# Fitting a helical minibinder to a DUF2190 family protein

How do you grip a surface made mostly of loops, where greasy side chains lie right beside charged ones? Burying the former is rewarding, but stripping water from the latter has a price. That is the problem posed by our target, a DUF2190 family protein from Chloroflexota.

Here is the target sequence: MIPSFLLAKLYVKGSLKNTDSGFEFSLKNIIDSTMLIGIGPITAGAMNYEGESVALITADRTVNGPELSRNNPVPVRMGVPLKVAVAGDQLAAGAQKITVTATTSDIGKIKFDISDSVA

And here is our starting binder, 90 residues long: NMSIEEKRKLRIEFYKALIEYMKELEKAYEKKKKLKEKGELDEEIRKKGQSVINFAEYILKIMERYFPKNMKEIKELRNLIKRFKELLEQ

Here is the predicted structure of the unmutated complex.
Amino acid sequence: MIPSFLLAKLYVKGSLKNTDSGFEFSLKNIIDSTMLIGIGPITAGAMNYEGESVALITADRTVNGPELSRNNPVPVRMGVPLKVAVAGDQLAAGAQKITVTATTSDIGKIKFDISDSVA
Amino acid sequence: NMSIEEKRKLRIEFYKALIEYMKELEKAYEKKKKLKEKGELDEEIRKKGQSVINFAEYILKIMERYFPKNMKEIKELRNLIKRFKELLEQ
């Protein structure tokens, strides 16, 4: 729908990494302030993670995917990083492509790819 | 925490990228139209094109909020949106 390469500019280069319980990456809104009302699915290779496996982490709070709604959104201000944490299998080292699906109050559903290397 | 000036610069860079993408997509759709009998685009291309128009109109509203409406990039995006709509209607 919306061109993936434009939305890929939201990705913070170098932020994709494994965690104890899965992997995480950061986005930085460079378009305009909006509200996230949904997150997921997130795809990494053959693995598909629904919103239940996804958490959004801001400076103030952690919000799990199932908590997101039009009535409980996460504000995403321009220039403020947003961390996306996925509970699941750790990523293999090397080049990785992650497909991100989210729903915003302004645009609705967006889907885009990020690419980076995992150490 | 970006300064106001850094935000303006990133906005302009993003707008230019959208404009360039739409110009390349316009060329691609015109070529596909020429290859089709009766010069029509298929339904999947029409849906994608409409999504691009919707996004471009959203970005145009943002541009007009932060920049003068006679800015070169605003005029250019407005013209591209018009051309895209005409392209998809044929």
């Amino acid at each position: 729908m919306i061109p993936s390469f434009l939305l890929a500019k939201l990705y913070v280069k170098g932020s994709l990494k494994n965690t104890d319980s899965g992997f995480e990456f950061s986005l930085k809104n460079i378009i305009d302030s909006t509200m996230l009302i949904g997150i997921g699915p997130i795809t990494a290779g053959a693995m598909n993670y629904e919103g239940e496996s996804v958490a959004l982490i801001t400076a103030d709070r952690t919000v799990n995917g199932p908590e997101l709604s039009r009535n409980n959104p996460v504000p995403v201000r321009m220039g403020v990083p947003l961390k996306v944490a996925v509970a699941g299998d750790q990523l293999a080292a090397g080049a990785q492509k992650i497909t991100v699906t989210a729903t915003t109050s302004d645009i609705g559903k967006i889907k885009f790819d990020i690419s980076d290397s995992v150490a | 925490n970006m300064s106001i000036e850094e935000k303006r610069k990133l906005r302009i860079e993003f707008y230019k990228a959208l404009i360039e993408y739409m110009k390349e997509l316009e060329k691609a759709y015109e070529k596909k139209k020429k290859l089709k009998e009766k010069g029509e685009l298929d339904e999947e291309i029409r849906k994608k094109g409409q999504s691009v128009i919707n996004f471009a109109e959203y970005i145009l509203k943002i541009m007009e909020r932060y920049f003068p409406k006679n800015m070169k990039e605003i005029k250019e995006l407005r013209n591209l949106i018009k051309r895209f709509k005409e392209l998809l209607e044929q």

All structures and binding changes here are computed, with no measurement to confirm them. We compare each variant with the reference, the best design so far.

## 1. Binder positions 10, 17, 21 and 55

We begin with p.Leu10Phe, p.Ala17Lys, p.Tyr21Met and p.Phe55Ile. Leu10 grazes target Ile30, and Ala17 grazes Phe5, Leu6 and Lys9. Tyr21 rests on target Pro3 and Phe5, and Phe55 on Ile2 and Ile107.

Predicted affinity is far lower. No reliable binding arrangement emerges, and we cannot apportion blame among the substitutions.

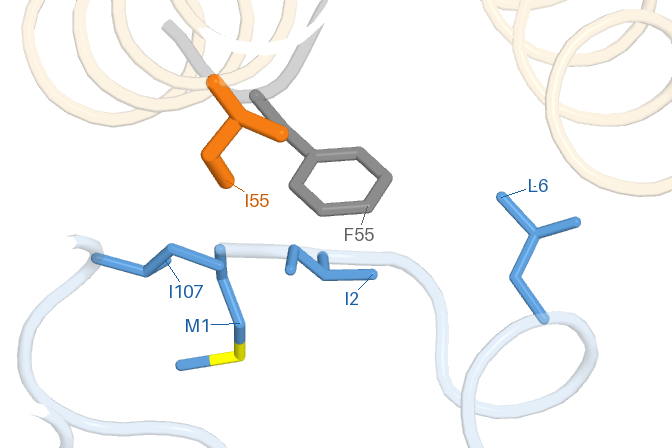
Close-up of p.Phe55Ile near target Met1, Ile2, Leu6 and Ile107, with the old side chain gray, the new one orange and target residues blue. Each close-up shows one of several predicted models, with close polar atoms joined by dashes; a bond that most other predictions lack is treated as absent in the text.

## 2. Binder position 14

Phe14, on the binder's first helix, lies against target Leu6 and Ile31. We enlarge it with p.Phe14Trp.

Predicted affinity falls. The modelled complex is too uncertain to read, but the indole may be too bulky here.

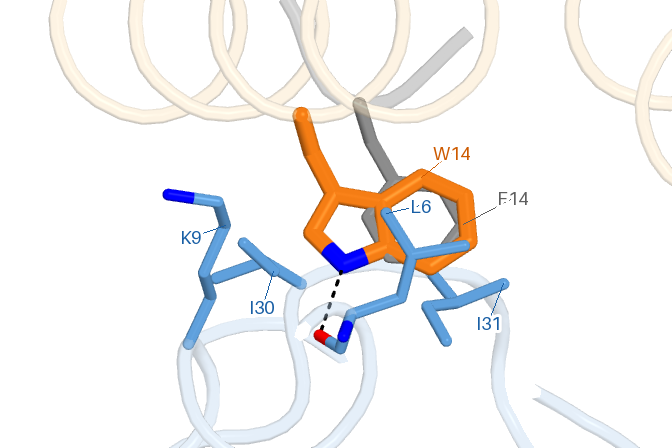
p.Phe14Trp with target Leu6, Lys9, Ile30 and Ile31.

## 3. Binder positions 7, 11, 14 and 58

Next come p.Lys7Tyr, p.Arg11Gln, p.Phe14Gly and p.Tyr58Asp. Lys7 and Arg11 touch target Met78, and Arg11 forms a salt bridge with Asp32. Phe14 covers target Leu6 and Ile31, while Tyr58 meets Ile107 and hydrogen-bonds to Asp106.

The calculation strongly disfavors this variant and offers no trustworthy pose. Losing two interface rings could explain that, although nothing is isolated.

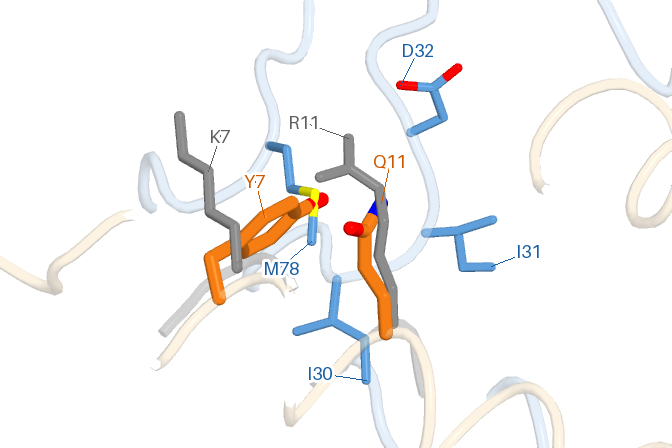
p.Lys7Tyr and p.Arg11Gln, laid onto the earlier design's pose, with target Ile30, Ile31, Asp32 and Met78.

## 4. Binder position 7

What if we reverse the charge of Lys7, which leans on target Met78, with p.Lys7Glu?

The substitution is predicted to be about neutral, so the reference stays. Glutamate only brushes target Met78 and Gly79, and the binder's Arg11 loses its bridge to Asp32. Apparently neither charge offers an advantage here.

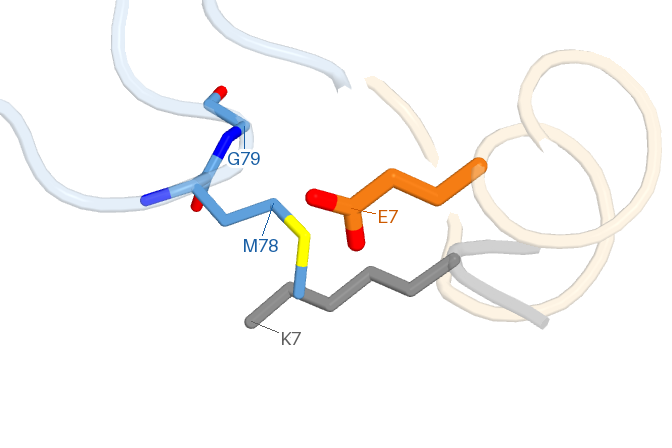
p.Lys7Glu beside target Met78 and Gly79.

## 5. Binder position 58

On the second helix, p.Tyr58Arg replaces the tyrosine that lies against target Asp106 and Ile107 and hydrogen-bonds to the aspartate.

We expect a weaker binder, and its placement is uncertain. Arginine could in principle pair with aspartate, but probably cannot replace the ring's packing.

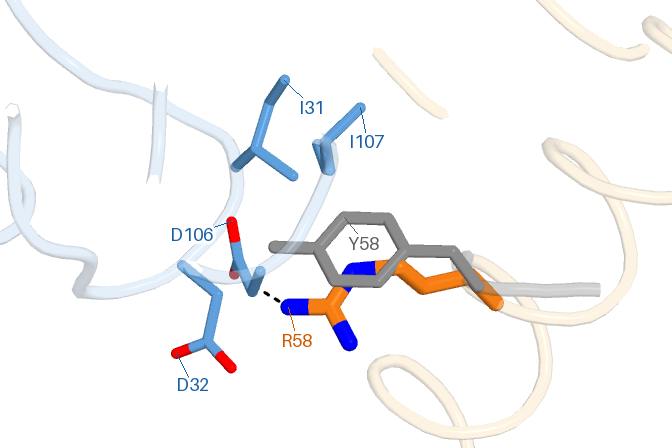
p.Tyr58Arg with target Ile31, Asp32, Asp106 and Ile107.

## 6. Binder position 55

Phe55 sits against target Ile2 and Ile107, and p.Phe55Tyr adds just a hydroxyl.

Predicted affinity is lower, with no dependable structure to inspect. A polar group among isoleucines may shed its water without finding a partner.

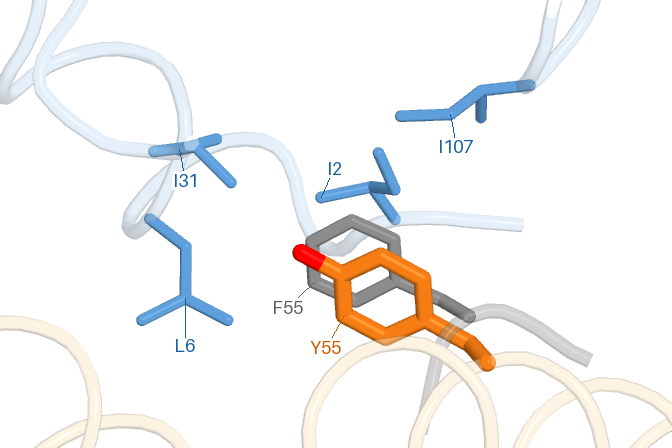
p.Phe55Tyr with target Ile2, Leu6, Ile31 and Ile107.

## 7. Binder position 7

We return to the lysine touching target Met78, with p.Lys7Leu.

Predicted affinity rises sharply, and this becomes our reference. Leucine contacts both Ile30 and Met78 of the target. The binder's Leu10 settles against Lys28 and Ile30, and its Met2 gains a backbone-to-backbone hydrogen bond with Gly79. Nonpolar packing seems to outweigh the loss of Arg11's salt bridge to target Asp32.

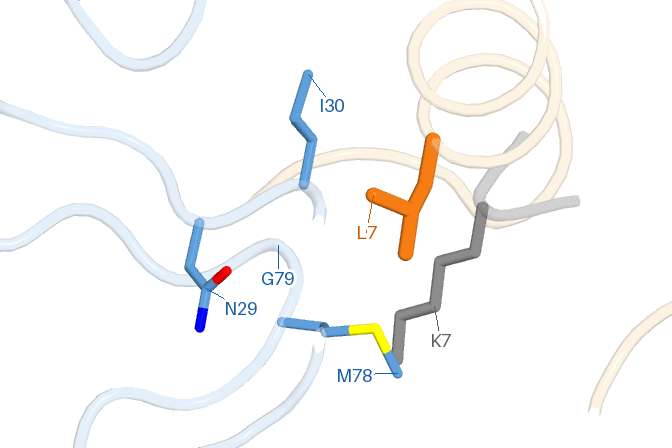
p.Lys7Leu with target Asn29, Ile30, Met78 and Gly79.

## 8. Binder position 10

Leu10 now touches target Lys28 and Ile30. We try its isomer, p.Leu10Ile.

The calculation disfavors it. Isoleucine keeps target Ile30 but misses Lys28, and the binder's Met2 loses its hold on Gly79. Branching nearer the backbone may give the wrong shape to reach the lysine.

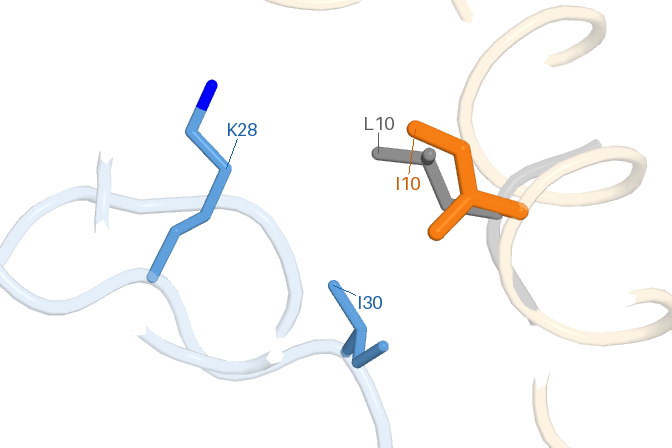
p.Leu10Ile beside target Lys28 and Ile30.

## 9. Binder positions 7, 11, 14 and 18

Consider p.Leu7Ser, p.Arg11Val, p.Phe14Met and p.Leu18Phe together. Leu7 and Arg11 both contact target Ile30 and Met78, and Arg11 hydrogen-bonds to the backbone of Ile30 and Ile31. Phe14 touches target Leu6, Lys9, Ile30 and Ile31, and Leu18 touches Leu6.

This is expected to be a much weaker binder. The model cannot place it convincingly, perhaps because so much of the first helix's binding face changes at once.

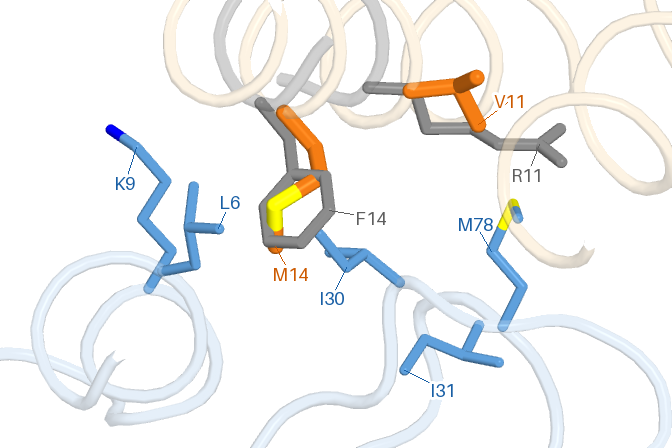
p.Phe14Met and p.Arg11Val with target Leu6, Lys9, Ile30, Ile31 and Met78.

## 10. Binder positions 7 and 17

Two acids arrive with p.Leu7Glu and p.Ala17Asp. Leu7 spans target Ile30 and Met78, whereas Ala17 only skims Phe5, Leu6 and Lys9.

Predicted affinity drops steeply. Asp17 forms a salt bridge with target Lys9, and Arg11 regains its bridge to Asp32. But Glu7 misses target Ile30, and Met2's backbone bond to Gly79 disappears. Given the earlier results, losing leucine is the likely cost, and Asp17's own effect remains unknown.

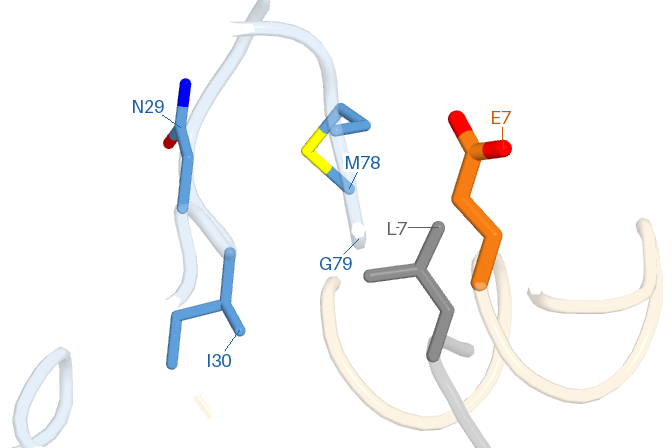
p.Leu7Glu with target Asn29, Ile30, Met78 and Gly79.

## 11. Binder positions 7 and 66

Now we pair p.Leu7Met with p.Tyr66Leu. Leu7 contacts target Ile30 and Met78, while Tyr66 touches Met78 and hydrogen-bonds to Asp32.

The pair is predicted to be deleterious. Met7 retains only target Ile30, Leu66 makes no lasting contact, and Met2's backbone bond to Gly79 goes. Both substitutions give up target Met78, so either could be responsible.

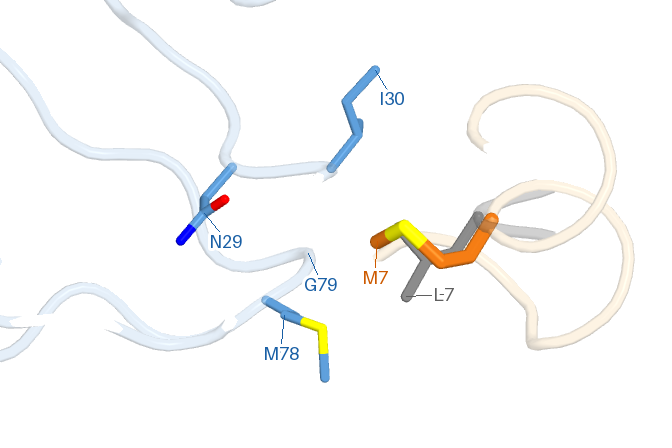
p.Leu7Met with target Asn29, Ile30, Met78 and Gly79.

## 12. Binder positions 10 and 11

This variant combines p.Leu10Glu and p.Arg11Gln. Leu10 lies against target Lys28 and Ile30. Arg11 touches target Ile30 and Met78 and bonds to the backbone of Ile30 and Ile31.

Predicted affinity is higher, and we carry both forward. Glu10 forms a salt bridge with target Lys28 while still touching Ile30. Gln11 keeps the backbone bond to Ile30, and the binder's Met2 now reaches that residue too. Better charge matching plausibly helps, but the credit belongs to the pair.

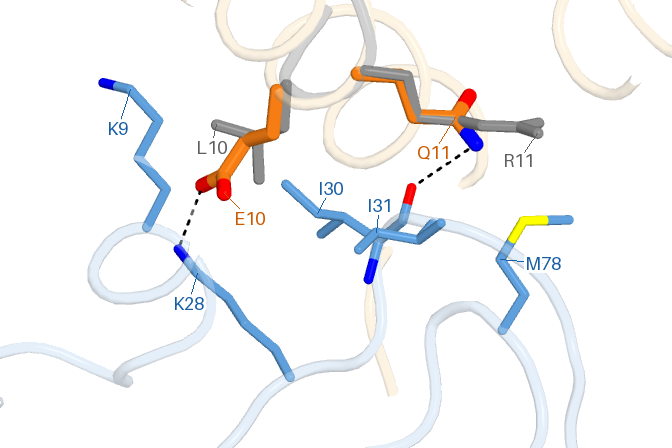
p.Arg11Gln and p.Leu10Glu with target Lys9, Lys28, Ile30, Ile31 and Met78.

## 13. Binder position 29

With p.Tyr29Leu, we change a first-helix residue that has no persistent target contact.

Predicted affinity is essentially unchanged, and we keep tyrosine. Leucine does not engage the target either, which probably explains the indifference.

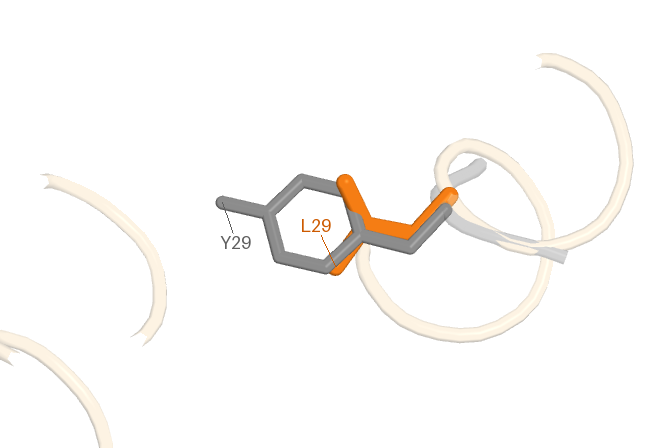
p.Tyr29Leu, with no target residue near enough to draw.

## 14. Binder positions 1, 21, 55 and 66

Here we make p.Asn1Lys, p.Tyr21Met, p.Phe55Arg and p.Tyr66Phe. Asn1 brushes target Gly79, Val80 and Pro81, Tyr21 covers Pro3 and Phe5, and Phe55 meets Ile2. Tyr66 touches target Met78 and hydrogen-bonds to Asp32.

The variant is heavily disfavored by the calculation. Lys1 and Met21 keep the old contacts, but Arg55 trades target Ile2 for Met1, bonding to its backbone, and Phe66 cannot hydrogen-bond to Asp32. The binder shifts, and its Met2 and Gln11 leave target Ile30. The second-helix substitutions are plausible culprits, though neither is tested alone.

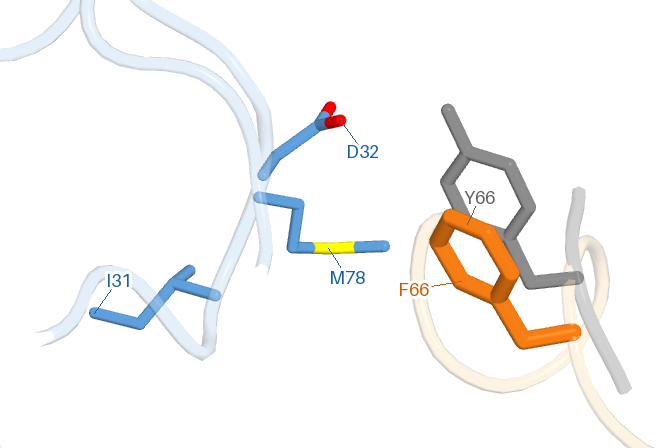
p.Tyr66Phe with target Ile31, Asp32 and Met78.

## 15. Binder positions 13, 17, 30 and 62

Take p.Glu13Asp, p.Ala17Ser, p.Glu30Lys and p.Ile62Ala. The binder's Glu13 and Glu30 make no consistent contact, Ala17 touches target Lys9, and Ile62 touches Asp32.

The combination is predicted to be beneficial and becomes the reference. Target Lys9 gains a salt bridge from Asp13 and a hydrogen bond from Ser17. Binder Lys30 stays clear, and Ala62 still meets Asp32. Tyr58 now reaches target Ile31 and Tyr66 rests against Asp32, while Gln11 gains Met78 but loses its backbone bond. Giving Lys9 polar partners may explain the gain, but we cannot separate the substitutions.

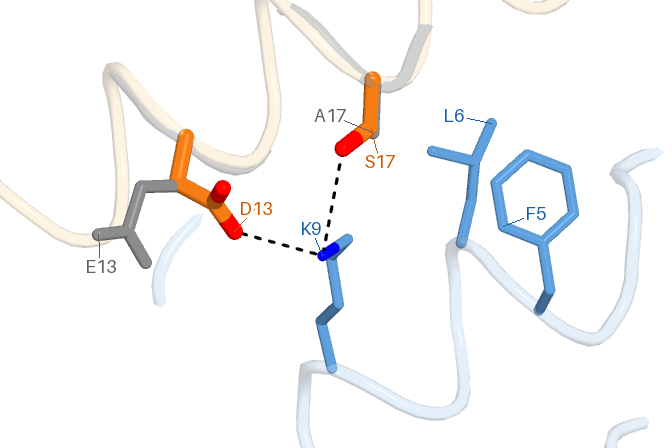
p.Ala17Ser and p.Glu13Asp with target Phe5, Leu6 and Lys9.

## 16. Binder position 86

On the third helix, p.Glu86Lys reverses a charge that has no stable contact with the target.

The calculation shows no real preference, so the reference stands. Lysine also stays out of the interface, presumably facing water.

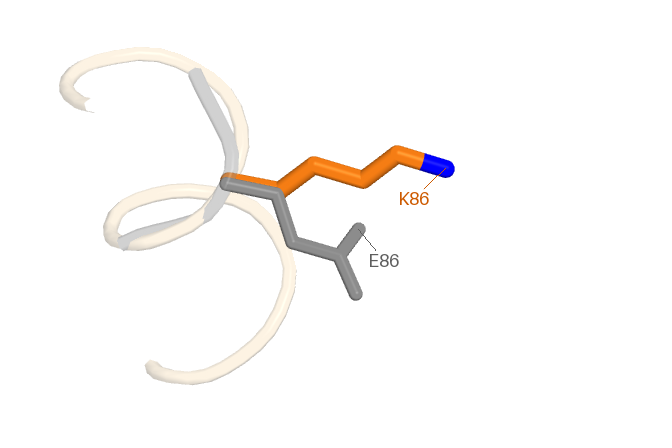
p.Glu86Lys, with no target residue within drawing range.

## What this target wants

Our best design is variant 15, with a confidently modelled interface and a predicted affinity far above that of the start. It carries p.Lys7Leu, p.Leu10Glu, p.Arg11Gln, p.Glu13Asp, p.Ala17Ser, p.Glu30Lys and p.Ile62Ala.

Its sequence is: NMSIEELRKEQIDFYKSLIEYMKELEKAYKKKKKLKEKGELDEEIRKKGQSVINFAEYILKAMERYFPKNMKEIKELRNLIKRFKELLEQ

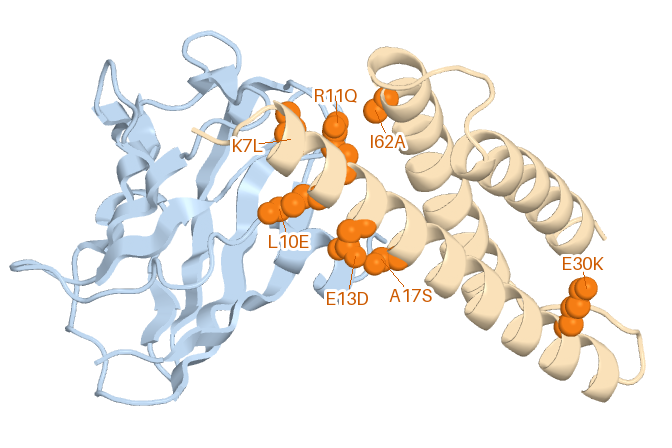
The whole final complex, with the target pale blue, the binder pale orange and side chains that differ from the start as orange spheres.

The predictions favor a nonpolar core. Leucine at binder position 7, against target Ile30 and Met78, is the clearest single gain. Phenylalanine suits position 14, over Leu6 and Ile31, and position 55, on Ile2. Binder Met2, Leu18 and Tyr21 extend the packing.

Around that core, they favor polar partners for the target's charges: binder Glu10 for Lys28, Asp13 and Ser17 for Lys9, Tyr58 for Asp106, and Arg65 and Tyr66 for Asp32. Of these, only Tyr58 is tested alone. Gln11 and Ala62 likewise arrive only in combinations.

Finally, the predictions advise against charge at binder position 7, isoleucine at 10, tryptophan at 14, tyrosine at 55 and arginine at 58. Extra salt bridges appear to be a poor trade for the nonpolar fit around target Ile30 and Met78.